# A nanobody against a gammaproteobacterial glycosyltransferase

The target was a glycosyltransferase from Gammaproteobacteria.

Target sequence: MKGAIAVLVKTPGLSPVKTRLSATIGHPLADRFFRLAKAAKEAILKEAVGAFAERDIALSCYWAIGEEQGVSHPMWQGLERMYTGPGGMGERMHHVYSTRLQDHDFVMLMGVDSPQHSVANLLEAVECLQQPDSLVIGPASDGGFYLFGGNTPVPLEHWAAVEYGREDTLASLLTRLDAYAINYTGSMTDVDTEGDLQRMVDEMAGELLPEQVALVSFVDRL

Starting nanobody, numbered sequentially along the chain: QVQLVESGGGSVQAGGSLRLSCAASGYTVSNLNFGWFRQAPGKEREGVAALIPVAGVSYYADSVKGRFTVSLDNAKNTVYLQMNSLKPEDTALYYCAAARRFRATRGLRGGYDYWGQGTQVTVSA

Every structure and binding outcome described here comes from prediction, and none was measured.

1. The first variant had tyrosine in place of Arg101 and glycine in place of Arg109, both in the nanobody's CDR3, and was a much poorer predicted binder than its parent, the starting design. Arg101 had formed a salt bridge with Glu124 on a target helix, and Arg109 had rested against Asp178 in a target loop. Tyrosine has no positive charge and glycine no side chain, so both contacts were plausibly at risk. The variant could not be placed reliably on the target, however, and the two edits could not be told apart.

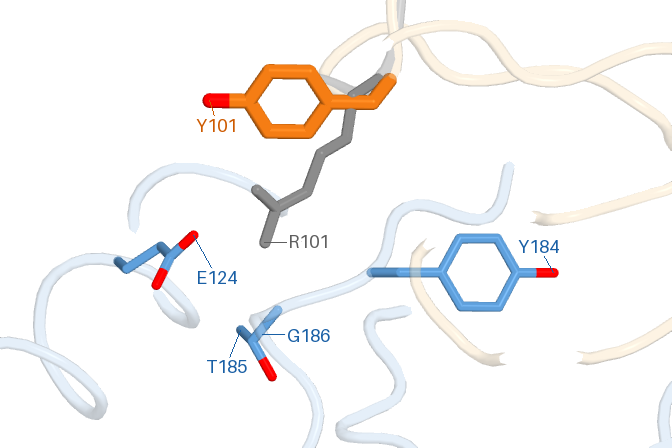
Tyrosine in place of Arg101, overlaid on the parent's pose near target Glu124 and Tyr184, with the old side chain gray, the new one orange and target residues blue. These views use one predicted model apiece and draw its polar contacts as dashes; the discussion ignores those that don't recur across predictions.

2. Lysine in place of Val54 in CDR2, together with leucine in place of Ala104 in CDR3, was computed to be highly unfavorable. In the parent, Val54 lay against the target's Tyr184, and Ala104 against its Ala181 and Ile182. No dependable pose emerged for the variant. A charged side chain may have suited the aromatic contact poorly, or leucine may have been too bulky for the space alanine filled.

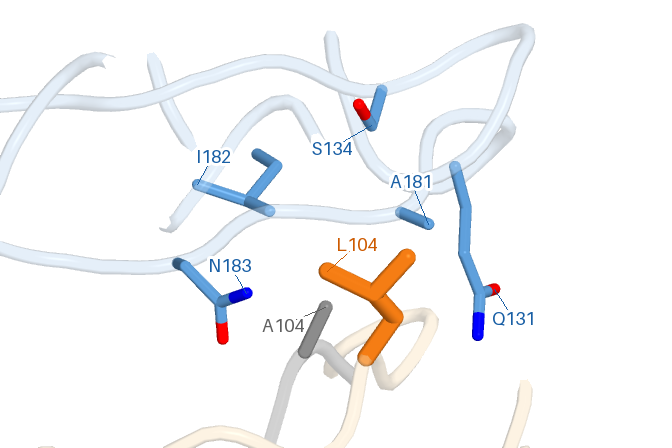
Leucine in place of Ala104, with target Gln131, Ala181, Ile182 and Asn183.

3. With proline in place of Gly107 and serine in place of Arg109, both in CDR3, the variant was predicted to bind about as tightly as the parent. Position 107 had no lasting contact with the target either way, and Ser109 only grazed Asp178. Elsewhere, the binder's Ala55 met Tyr184, Phe102 met Glu127, and the backbone of Ala104 hydrogen-bonded to Gln131. Meanwhile Val54 left Tyr184, and Val57 left Leu170 and Ala171. These shifts may have offset one another, and arginine appeared dispensable at 109. The starting design remained the parent.

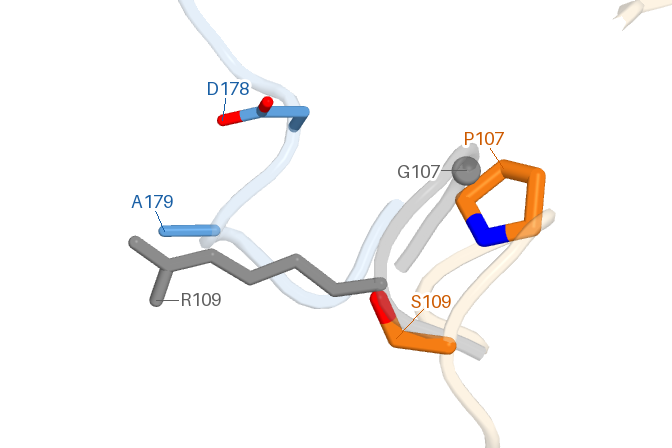
Serine in place of Arg109 and proline in place of Gly107, with target Asp178 and Ala179.

4. Lysine in place of Tyr59 in CDR2 and arginine in place of Thr105 in CDR3 were together predicted to be very harmful. Tyr59 had covered the target's Leu174 and Thr175, while Thr105 had made a main-chain hydrogen bond with the backbone of Ile182, on a target strand. The variant's position on the target was uncertain. Lysine may have been a poor substitute for a ring lying on leucine, or a long arginine may have disturbed the backbone pairing.

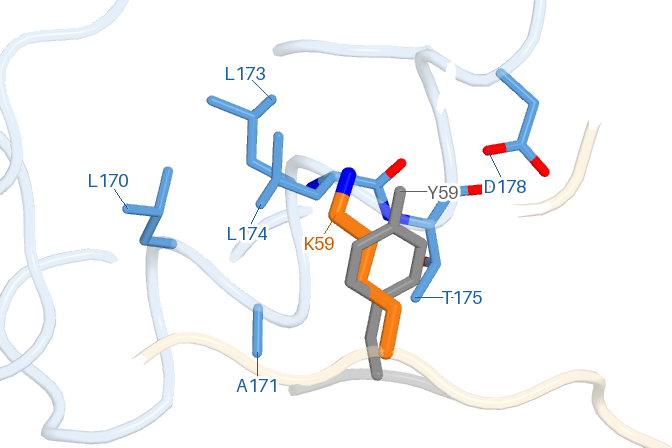
Lysine in place of Tyr59, overlaid on the parent's pose near target Leu174, Thr175 and Asp178.

5. Tyrosine in place of Arg101, this time alone, gave a variant predicted to bind far more weakly. Again there was no trustworthy pose. This edit was therefore sufficient to account for the first variant's result, leaving the effect of Gly109 unknown. Losing the salt bridge to the target's Glu124 was one possible cause, and fitting a rigid ring where a flexible chain had been was another.

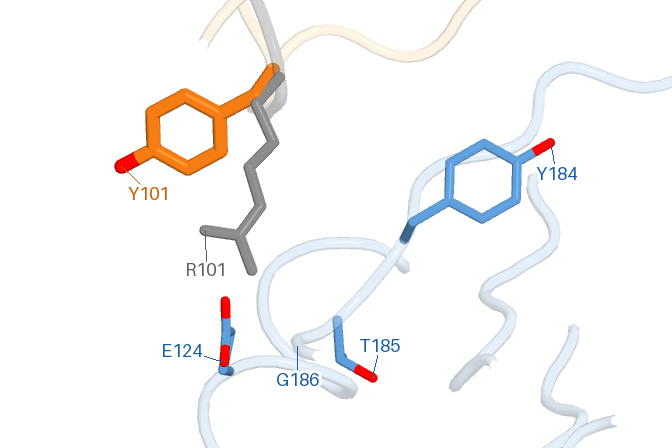
Tyrosine in place of Arg101, with target Glu124, Tyr184, Thr185 and Gly186.

6. A single edit, asparagine in place of Ala104, was computed to be strongly unfavorable. The alanine had fitted against the target's Ala181 and Ile182, and with asparagine the model did not settle on a convincing complex. Both a polar replacement and, in the second variant, a nonpolar one had now accompanied a large drop. That suggested a limit on size, although leucine was never tried alone.

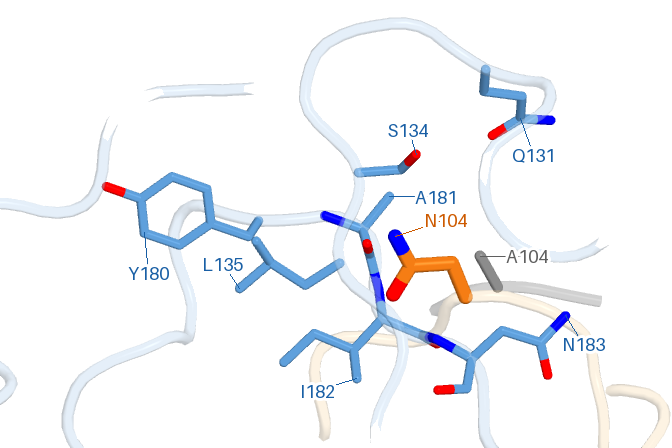
Asparagine in place of Ala104, overlaid on the parent's pose among target Gln131, Ser134, Ala181 and Ile182.

7. Asparagine in place of both Phe102 and Arg109 in CDR3 made a better predicted binder. Asn102 gave up the phenylalanine's contact with the target's Glu124 but kept the backbone hydrogen bond to Asn183, so the ring was evidently not essential. Asn109 stayed against Asp178 and added a hydrogen bond to its backbone, something a short amide is well suited to do. Either edit could have supplied the gain. Both were carried forward, and this variant became the parent.

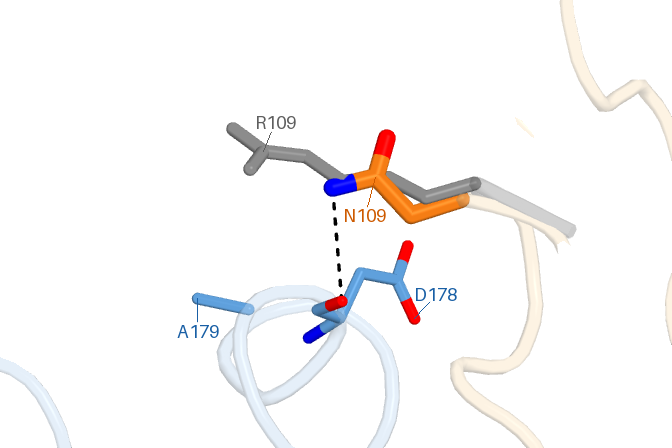
Asparagine in place of Arg109, with target Asp178 and Ala179.

8. On the new parent, tyrosine in place of Arg101 was once more predicted to be very harmful. Here Arg101 showed no salt bridge and merely brushed the target's Asn183, as did the tyrosine. The visible change lay nearby, where the binder's Ala104 lost contact with Ile182. These contacts did not explain so large a drop, but they suggested that arginine mattered for more than its pairing with Glu124, perhaps through the shape of CDR3.

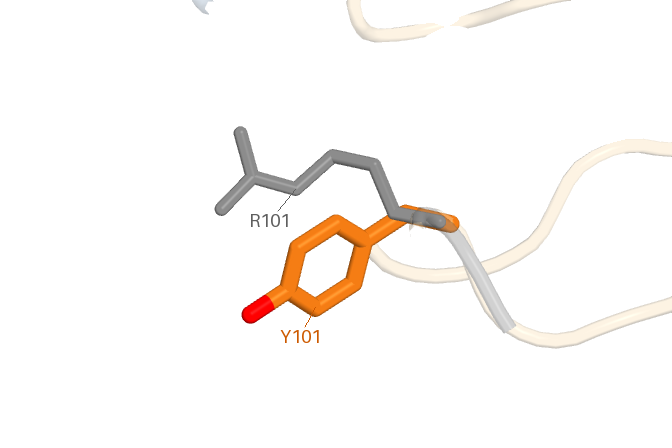
Tyrosine in place of Arg101, with no target residue near enough to be drawn.

9. The next variant carried tyrosine in place of Arg103 and lysine in place of Arg106, both in CDR3, and was predicted to bind more weakly. Position 103 made only glancing contact with the target's Ile182 and Asn183, before and after. Lys106 lay along Ala179, Tyr180 and Ala181 but lacked the hydrogen bond that arginine had donated to the Ala179 backbone. That loss may have contributed, though the edits were not separated. The drop came even though the binder's Val54 reached Gly186, and Arg101 regained its salt bridge with Glu124 and bonded to the Tyr184 backbone.

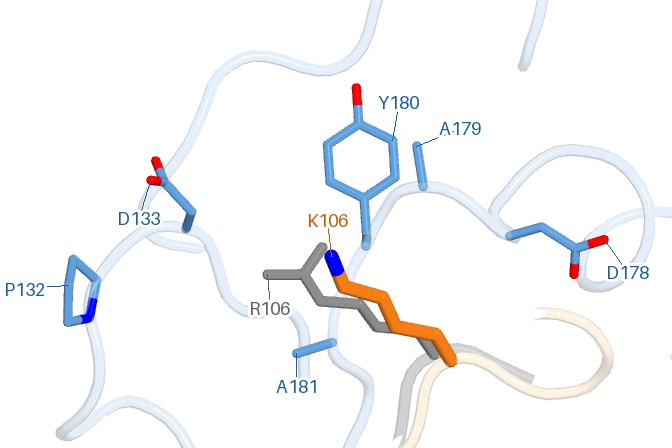
Lysine in place of Arg106, with target Asp178, Ala179, Tyr180 and Ala181.

10. Valine in place of Ala55 in CDR2 produced a much poorer predicted binder. Alanine had sat against the target's Pro139, and valine kept that contact while also touching Tyr184. The added contact gave no obvious reason for the drop. One reading is that a branched side chain crowded a spot that had room only for a methyl group.

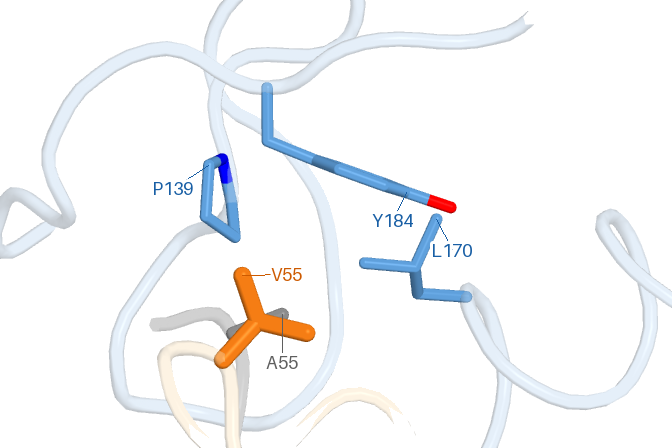
Valine in place of Ala55, with target Pro139, Leu170 and Tyr184.

11. Histidine in place of Asn109 was computed to be favorable. His109 still leaned on the target's Asp178 but made no hydrogen bond to its backbone, so that bond was apparently not required. Farther away, Asn33 in CDR1 came against Tyr184, Val54 against Gly186 and Val57 against Leu174, while Ala104 lost Ile182. The gain may have reflected a slightly different seating of the whole nanobody, since the local contacts did not account for it. This variant became the parent.

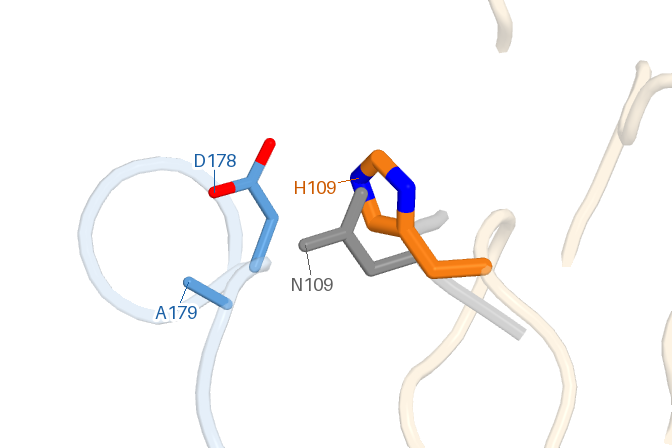
Histidine in place of Asn109, with target Asp178 and Ala179.

12. Combining threonine in place of Val57 in CDR2 with lysine in place of Arg106 was predicted to be severely harmful. Val57 had touched Leu170, Ala171 and Leu174 on a target helix, whereas Thr57 reached only Ala171. Threonine resembles valine in shape, but its hydroxyl probably suited this hydrophobic patch less well. Lys106 again lay on Ala179 through Ala181 without arginine's hydrogen bond, and the backbone of the binder's Asn102 lost a bond to Gln131. The drop exceeded that of the earlier Lys106 variant, but the parent and partner edit differed, so the blame could not be divided.

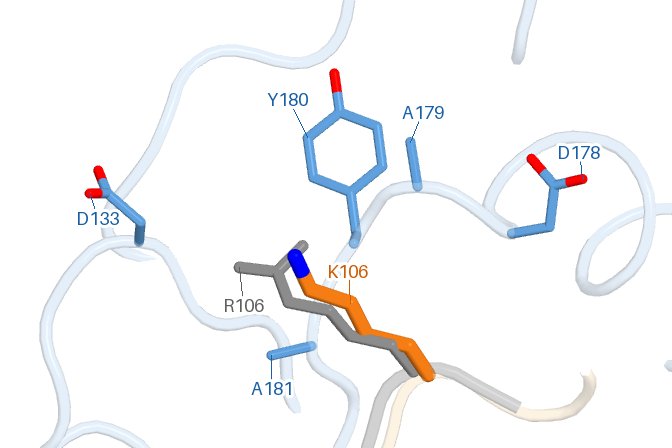
Lysine in place of Arg106, with target Asp133, Ala179, Tyr180 and Ala181.

13. With tryptophan in place of Ile52 and leucine in place of Ala55, both in CDR2, the variant was predicted to bind much more weakly. Ile52 had rested on the target's Tyr184 and Ala55 on Pro139, and no reliable pose was found after the edits. Both new side chains were hydrophobic but larger, making crowding a reasonable inference. That agreed with the result for valine at 55, although tryptophan's share remained unknown.

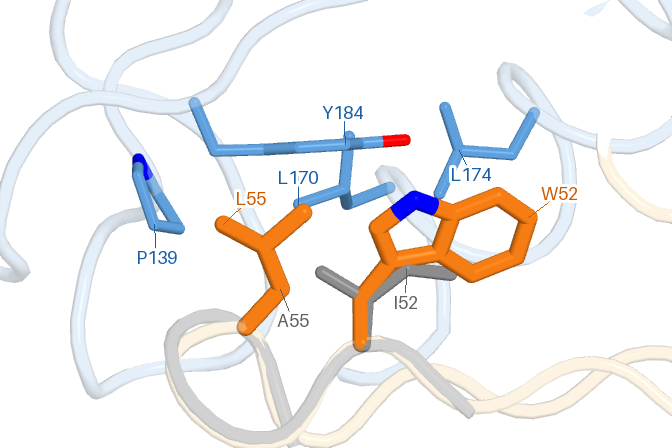
Leucine in place of Ala55 and tryptophan in place of Ile52, overlaid on the parent's pose near target Pro139, Leu170, Leu174 and Tyr184.

14. Proline in place of Arg101 was computed to be highly unfavorable. In this parent, Arg101 formed the salt bridge with the target's Glu124, paired its backbone with that of Tyr184, hydrogen-bonded to the backbones of Tyr184 and Thr185, and lay against Thr185. Proline, which has neither a charge nor a backbone NH, kept no stable contact. The binder's Asn33 also left Tyr184, and the backbones of Asn102 and Ala104 lost their bonds to Gln131. A new bond from the Asn102 backbone to Asn183 and renewed contact between Ala104 and Ile182 did not compensate.

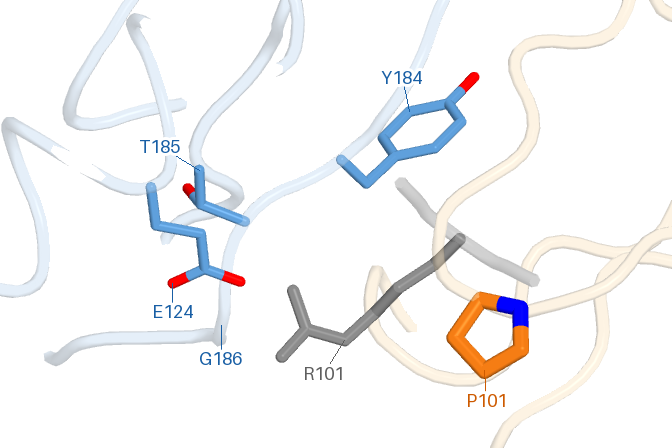
Proline in place of Arg101, with target Glu124, Tyr184, Thr185 and Gly186.

The best design overall was the eleventh variant, which differed from the start by Asn102 and His109. It was a far better predicted binder than the starting nanobody, and its modelled interface was of moderate confidence.

Final sequence: QVQLVESGGGSVQAGGSLRLSCAASGYTVSNLNFGWFRQAPGKEREGVAALIPVAGVSYYADSVKGRFTVSLDNAKNTVYLQMNSLKPEDTALYYCAAARRNRATRGLHGGYDYWGQGTQVTVSA

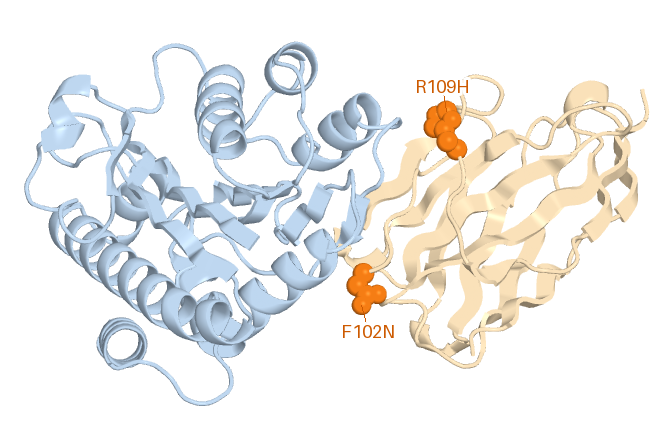
The final complex, with the target pale blue, the nanobody pale orange and the side chains that differ from the start as orange spheres.

The predictions favored a binder whose CDR3 ran along the target from Asp178 to Thr185, held largely by hydrogen bonds involving backbone atoms. Thr105 paired with Ile182, and binder residues 102 to 104 bonded to Gln131 or Asn183. Arginine was preferred at 101, within reach of Glu124 and the Tyr184 and Thr185 backbones, and probably at 106, where it bonded to the Ala179 backbone. Position 104, against Ala181, favored a side chain as small as alanine. There was more freedom at 102, which accepted asparagine, and at 109, where histidine beside Asp178 did best.

In CDR2, the predictions favored compact hydrophobic side chains: Ile52 and Val54 on the target's Tyr184, Ala55 on Pro139, and Val57 on Leu170, Ala171 and Leu174. The clearest things to avoid were tyrosine or proline at 101 and added bulk at 55 or 104. Tryptophan at 52, lysine at 54, 59 or 106, threonine at 57, tyrosine at 103 and arginine at 105 were also suspect, but each was tried only alongside another edit.